# Tuning a minibinder against a galaxin-like repeat protein

The target is a cysteine-rich sequence, possibly a single domain, from a galaxin-like repeats domain-containing protein of Tylenchina nematodes.

Target sequence: MYGIMCCGDEPSNQFEEICCENVPRRRKQSSSFIDRCCGNQTLAYDQTCCQGVVHNIPSGECCGKMAYARNSFNTLCCDEMLLTNVDPSLICCGKNAYDGGKREICCGGQVSLKELFDGCCNIYNTAEYQQYNTRTQICCDKPIERLGKTKCCYLKDAQGRFYPASYDSSSQCCTFPFLEITNKNENGTCT

The starting design is a 64-residue minibinder: MNVDFSAIPNLDHHEIGFLEQLLEEYQQTGDKEQFWEIFEEQAQYFKNPDARESVREVFREVIR

This is the structural model for those sequences.
Amino acid sequence: MYGIMCCGDEPSNQFEEICCENVPRRRKQSSSFIDRCCGNQTLAYDQTCCQGVVHNIPSGECCGKMAYARNSFNTLCCDEMLLTNVDPSLICCGKNAYDGGKREICCGGQVSLKELFDGCCNIYNTAEYQQYNTRTQICCDKPIERLGKTKCCYLKDAQGRFYPASYDSSSQCCTFPFLEITNKNENGTCT
Amino acid sequence: MNVDFSAIPNLDHHEIGFLEQLLEEYQQTGDKEQFWEIFEEQAQYFKNPDARESVREVFREVIR
């Protein structure tokens, strides 16, 4: 039964109002019982609610607090960042748009030109990424300068998990099953 | 034998590097029991379970 009801501590006429987060709000049209709440505001049937923000877009898509029409071209939603006027061939790299790998690299949500950085190194045992120049650097546990014959060797930590370490393969050896870095023998060989 | 681990989605660079080193060691020793022991020991640390299972399937085909 509709009529006077409590909305929070206030009386509310349900013909004229909808209770949104304990605040009575006027319906967009009297006796429009299809109105809903968008946060503490009313939401009409021809509006879109995005994270508590009302938008005058019927049946819209949300990108964070922003809304856009479902058939929008040149619009891209990247991690709740609404990007407009973007070339439709671009795709998301974190909150940015990039060319999908043609001339750019996406590394940890950061976009760069491949002529500067053409590799993406996950810093070992973190959620961090660092773009690097594969022509001059190597990614073992992190990017380091490639000095001659630098390589990666996978060693065991105190918990028994394999982790990457760098070594100079011109003077050192990476061995299994002991998973250690040792110096080469006097004759330049590995045991 | 060559395995293209970069063709398996959701393997990170460190996982690929480890797998390549493990396979290279097997090619030198021929020790299947050591290979599988090391792989299964470390499989629990792979970030993506589907990628881990894909690698296991590949290794079942190439490690005889």

The site combines strands and loops. On the target, it includes the aromatic Y154, F162, F176 and F178, the basic K156 and R161, and exposed backbone around N122 and G160. The binder faces it with two helices. All structures and effects on binding here are computational calls from a predictive model, and none has been measured.

## Q21N

Problem: Binder Q21, in helix 1, rests on target Y154 and hydrogen-bonds to its backbone. How does Q21N compare with the starting design in predicted affinity?

Solution: It matches it closely. N21 loses the hydrogen bond but touches target Y154 and F178, so that bond appears dispensable. Q21 stays.

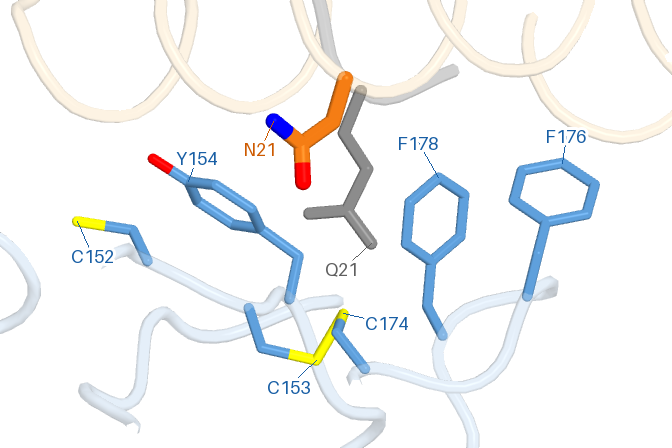
Q21N near target Y154 and F178, with the old side chain gray, the new one orange and target residues blue. Here and below, any dashes link polar atoms that lie close in one sampled model; the text goes by what most predictions agree on, which may be fewer bonds.

## L22N/Q34M/I38Q

Problem: Binder L22, in helix 1, grazes target F176. In helix 2, Q34 grazes target P177 and I38 has no lasting contact. Assess whether L22N/Q34M/I38Q damages binding.

Solution: It doesn't; predicted binding improves greatly, and all three swaps carry forward. M34 lies against target F176, Q38 brushes K156 and the nearby phenylalanines, and N22 has no stable partner. Binder H14 gains a hydrogen bond to target Y154, while binder F18 loses touch with that residue. Methionine suits an aromatic surface, but no swap can be credited alone.

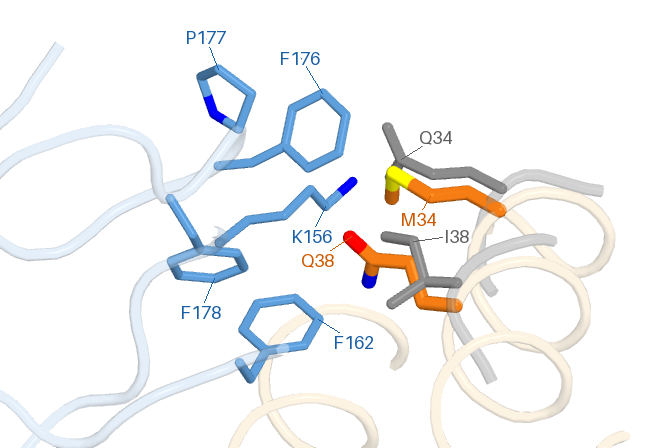
Q34M and I38Q near target K156, F162 and F176.

## H13Q

Problem: Binder H13, in helix 1, touches target C139 and hydrogen-bonds to its backbone. Say whether H13Q raises binding.

Solution: It does in the prediction, and this mutant becomes the best design so far. Q13 still touches target C139 but now hydrogen-bonds to the backbone of C120 and N122. Its flexible amide, both donor and acceptor, probably fits this strand better than a ring.

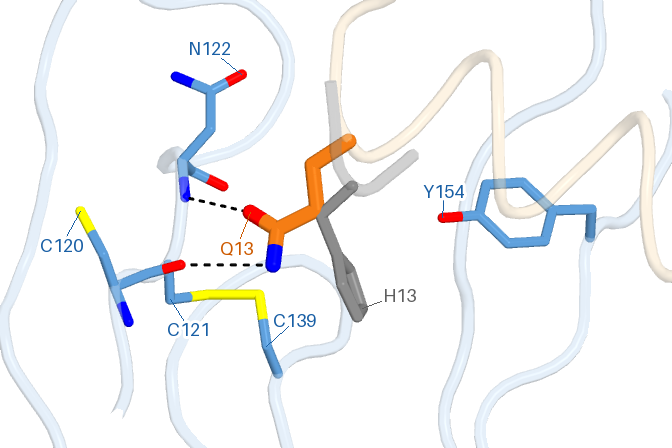
H13Q near target C120, N122 and C139.

## Q13L

Problem: Binder Q13 bonds to the backbone of target C120 and N122 and leans on C139. How does Q13L compare with the best design so far?

Solution: Its predicted affinity falls far short. Leucine keeps the contact with target C139 but cannot form the hydrogen bonds, suggesting that this position needs a polar group. Q13 stays.

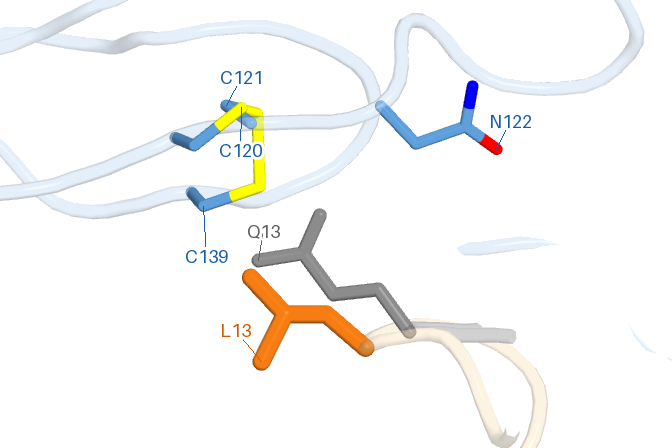
Q13L near target C120, N122 and C139.

## E25V

Problem: Binder E25, in helix 1, lies against target F176 and F178. Assess whether E25V damages binding.

Solution: It doesn't; computed binding is stable. V25 touches only target F178, and binder Q38 gains a hydrogen bond to target K156. Position 25 seems to offer surface contact that needs no charge. E25 is retained.

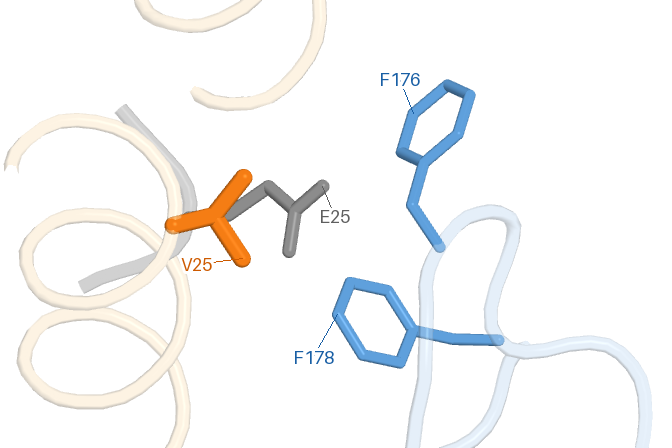
E25V beside target F176 and F178.

## E41H

Problem: Binder E41, in helix 2, forms a salt bridge with target K156. Say whether E41H raises binding.

Solution: It doesn't; it lowers predicted binding, so E41 remains. H41 sits against target G160 and bonds to the backbone of Q159 and G160. The salt bridge goes, as do the backbone bonds of distant binder Q13. Accommodating the ring may shift the whole binder.

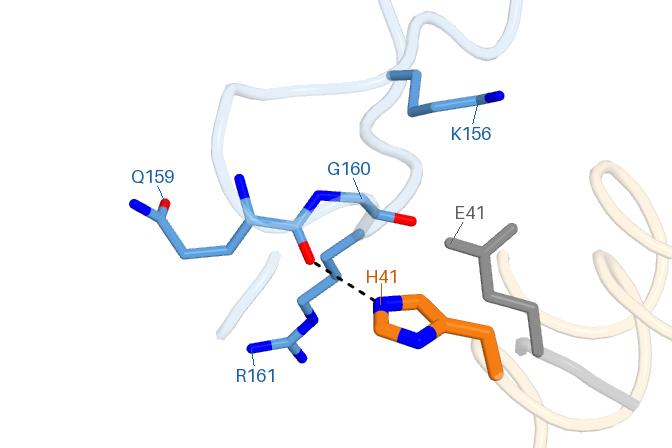
E41H near target K156, Q159 and G160.

## F18L

Problem: Binder F18, in helix 1, rests on target F162. How does F18L compare with the best design so far?

Solution: The two are about level in predicted affinity. L18 touches target Y154 and F162, although binder Q42 loses its bond to the F162 backbone. A hydrophobic side chain apparently suffices here without being aromatic. F18 stays.

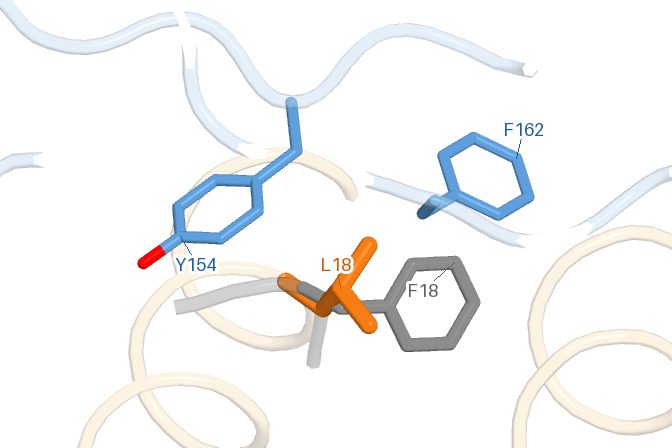
F18L beside target Y154 and F162.

## Q38E/E41D/Q42E

Problem: In binder helix 2, Q38 touches target F176, E41 pairs with target K156, and Q42 lies on target F162 while bonding to the backbone of G160 and F162. Assess whether Q38E/E41D/Q42E damages binding.

Solution: It does; modelled binding suffers, and the mutant is dropped. E42 gains a salt bridge to target R161 and holds on to F162, but loses the G160 bond. E38 only skims the target, and D41 finds no lasting partner. Clustered acids may repel one another or be costly to strip of water, though their separate effects are unknown.

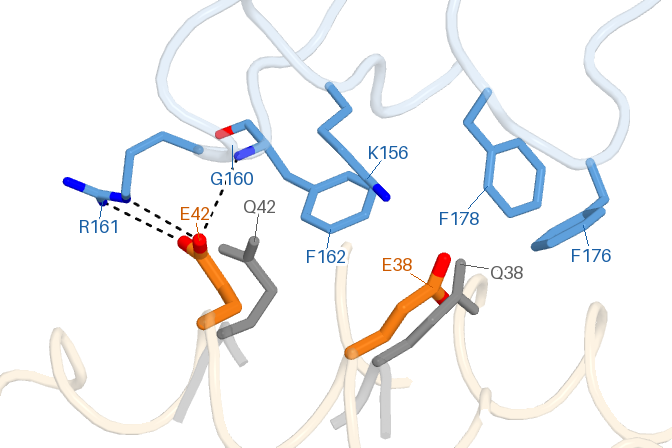
Q38E and Q42E near target K156, R161 and F162.

## G17H/F18W/Q21E

Problem: In binder helix 1, G17 grazes target Y154, F18 rests on target F162, and Q21 touches target Y154 and F178 while bonding to the Y154 backbone. Say whether G17H/F18W/Q21E raises binding.

Solution: It doesn't; predicted binding drops sharply, and the swaps are discarded. The model cannot place this mutant reliably, so contacts offer no explanation. Added bulk and charge could plausibly disrupt a close fit against the aromatic patch.

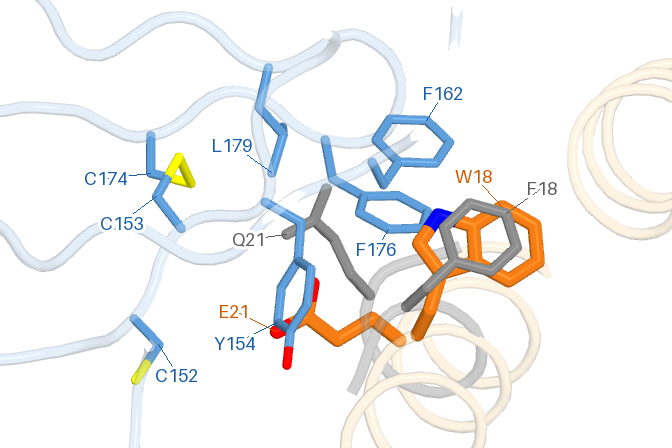
F18W and Q21E near target Y154, F162 and F176.

## Q13F/Q21R/M34I

Problem: Binder Q13 bonds to the backbone of target C120 and N122, binder Q21 to that of target Y154, and binder M34 covers target F176. How does Q13F/Q21R/M34I compare with the best design so far?

Solution: It falls far short in predicted affinity and is set aside. Its position on the target is uncertain. Phenylalanine, like leucine, cannot make the hydrogen bonds at position 13, but the other swaps may also contribute.

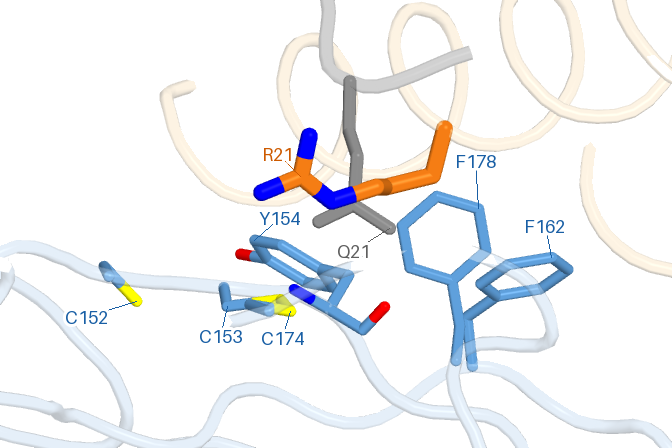
Q21R near target Y154, F162 and F178.

## E41Y

Problem: Binder E41 pairs with target K156. Assess whether E41Y damages binding.

Solution: It does; computed binding weakens, and E41 stays. Y41 spreads over target Q159, G160 and R161 and bonds to the Q159 backbone. Meanwhile binder Q13 loses its bond to target C120, and binder Q38 trades target F176 for K156. As with histidine, a ring seems to gain local contact while disturbing the fit elsewhere.

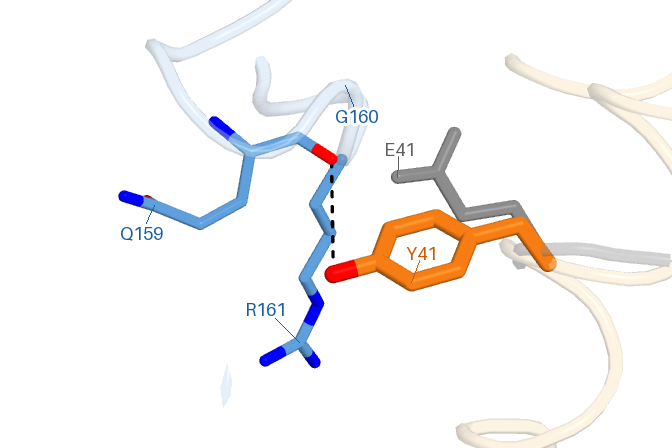
E41Y near target Q159, G160 and R161, with the old binder laid onto the new pose.

## E41Q

Problem: Binder E41 uses its negative charge to engage target K156. Say whether the neutral E41Q raises binding.

Solution: It doesn't; predicted binding is flat. Q41 gives up the salt bridge and simply touches target G160. The bridge therefore seems to be worth little, and its loss alone is unlikely to explain the histidine and tyrosine results. The swap is not adopted.

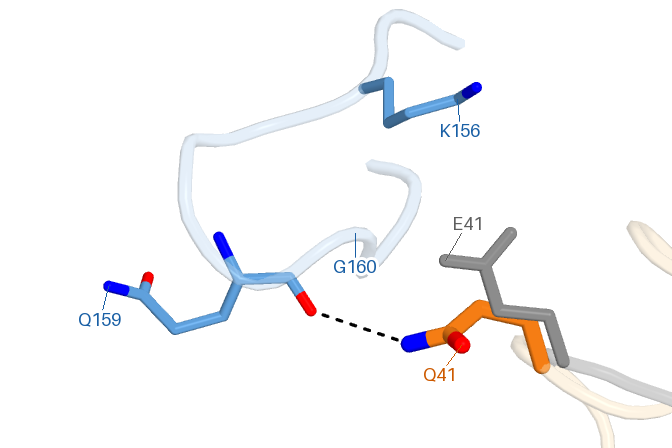
E41Q near target K156, Q159 and G160.

## Y45H

Problem: Binder Y45, in helix 2, lies against target R161. How does Y45H compare with the best design so far?

Solution: Its predicted affinity is far lower, so Y45 stays. H45 makes no sustained contact, and binder Q13, H14 and Q38 lose their respective contacts with target C120, Y154 and F176. Tyrosine's larger ring probably offers the arginine a better surface and steadies the whole pose.

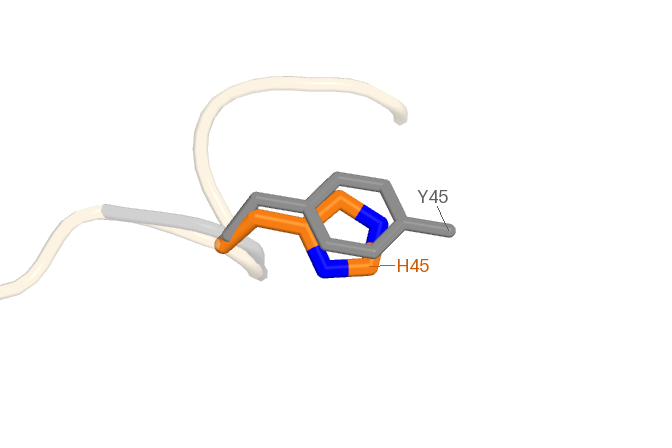
Y45H, with the old binder laid onto the new pose and no target residue close enough to draw.

## E41S

Problem: Binder E41 reaches out to its salt-bridge partner, target K156. Assess whether E41S damages binding.

Solution: It doesn't; predicted binding improves, making this the best design so far. S41 replaces the bridge with a hydrogen bond to the backbone of target G160. Histidine also bonds there, so serine's advantage is probably that it does so with little bulk.

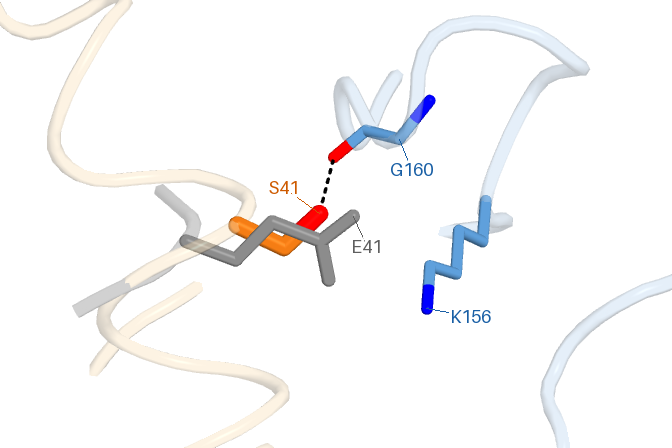
E41S near target K156 and G160.

## F18M/Q21Y/S41N

Problem: Binder F18 touches target Y154 and F162, binder Q21 touches target Y154 and F178, and Q21 and S41 bond to the target backbone at Y154 and G160, respectively. Say whether F18M/Q21Y/S41N raises binding.

Solution: It doesn't; modelled binding falls steeply, and none of the swaps is kept. No dependable pose emerges, leaving the cause open. Crowding by tyrosine at position 21 is one possibility.

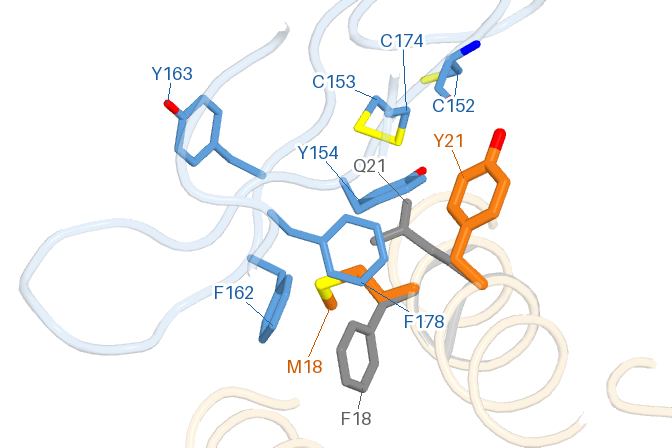
F18M and Q21Y near target Y154, F162 and F178, with the mutant laid onto the earlier design's pose.

## Q42M

Problem: Binder Q42 rests on target F162 and hydrogen-bonds to its backbone. How does Q42M compare with the best design so far?

Solution: It falls far short in predicted affinity, and Q42 stays. M42 still touches target F162 but cannot make the bond, and binder S41 loses its bond to target G160. New contacts from binder Q21, N22 and M34 do not compensate. Since F18L loses the F162 bond without penalty, the likelier cause is losing polar attachment along this whole stretch of backbone.

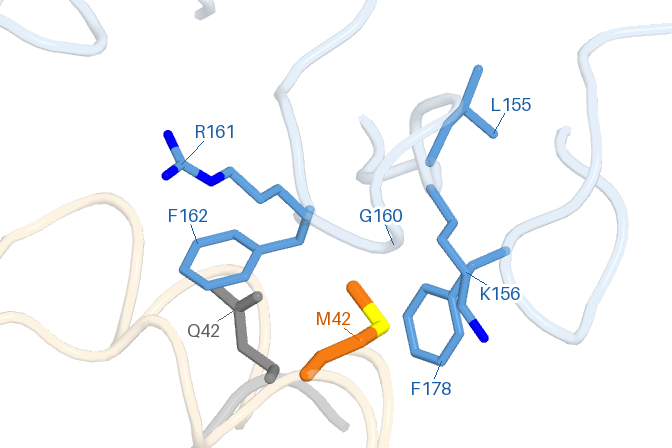
Q42M near target G160, R161 and F162.

## The best design

The best design overall carries H13Q/L22N/Q34M/I38Q/E41S. It is predicted to bind far better than the start, with a confidently modelled interface.

Final sequence: MNVDFSAIPNLDQHEIGFLEQNLEEYQQTGDKEMFWEQFESQAQYFKNPDARESVREVFREVIR

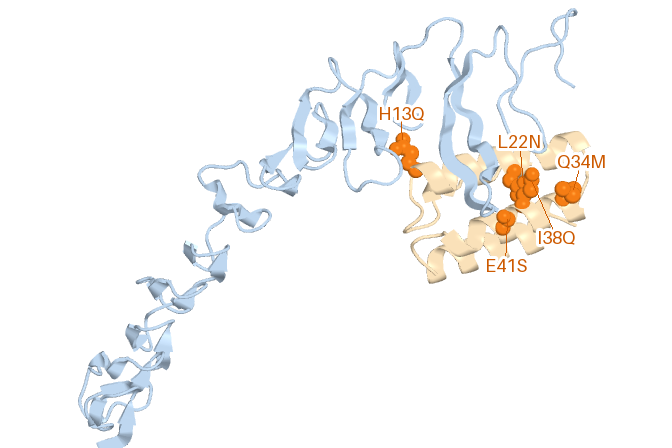
The final complex, with the target pale blue, the binder pale orange and side chains that differ from the start as orange spheres.

## What this target wants

The predictions favor polar side chains that meet exposed target backbone: glutamine at binder position 13 for target C120 and N122, a small serine at 41 for target G160, and glutamine at 42 for target F162. They also favor tyrosine at 45 against target R161. Binder H14 engages target N122, Y124 and Y154, but is never varied.

Binder F18, Q21, E25, M34 and Q38 cover the target's aromatic patch. Leucine at 18, asparagine at 21 and valine at 25 are each tolerated, while the evidence for M34 and Q38 comes only from a combined change.

The predictions argue against hydrophobic replacements at binder positions 13 and 42, rings at 41 and histidine at 45. Less certainly, they disfavor clustered acids on helix 2 and extra bulk or charge around 17, 18 and 21. A salt bridge to target K156 appears optional, and a compact fit to the nearby backbone is predicted to serve better.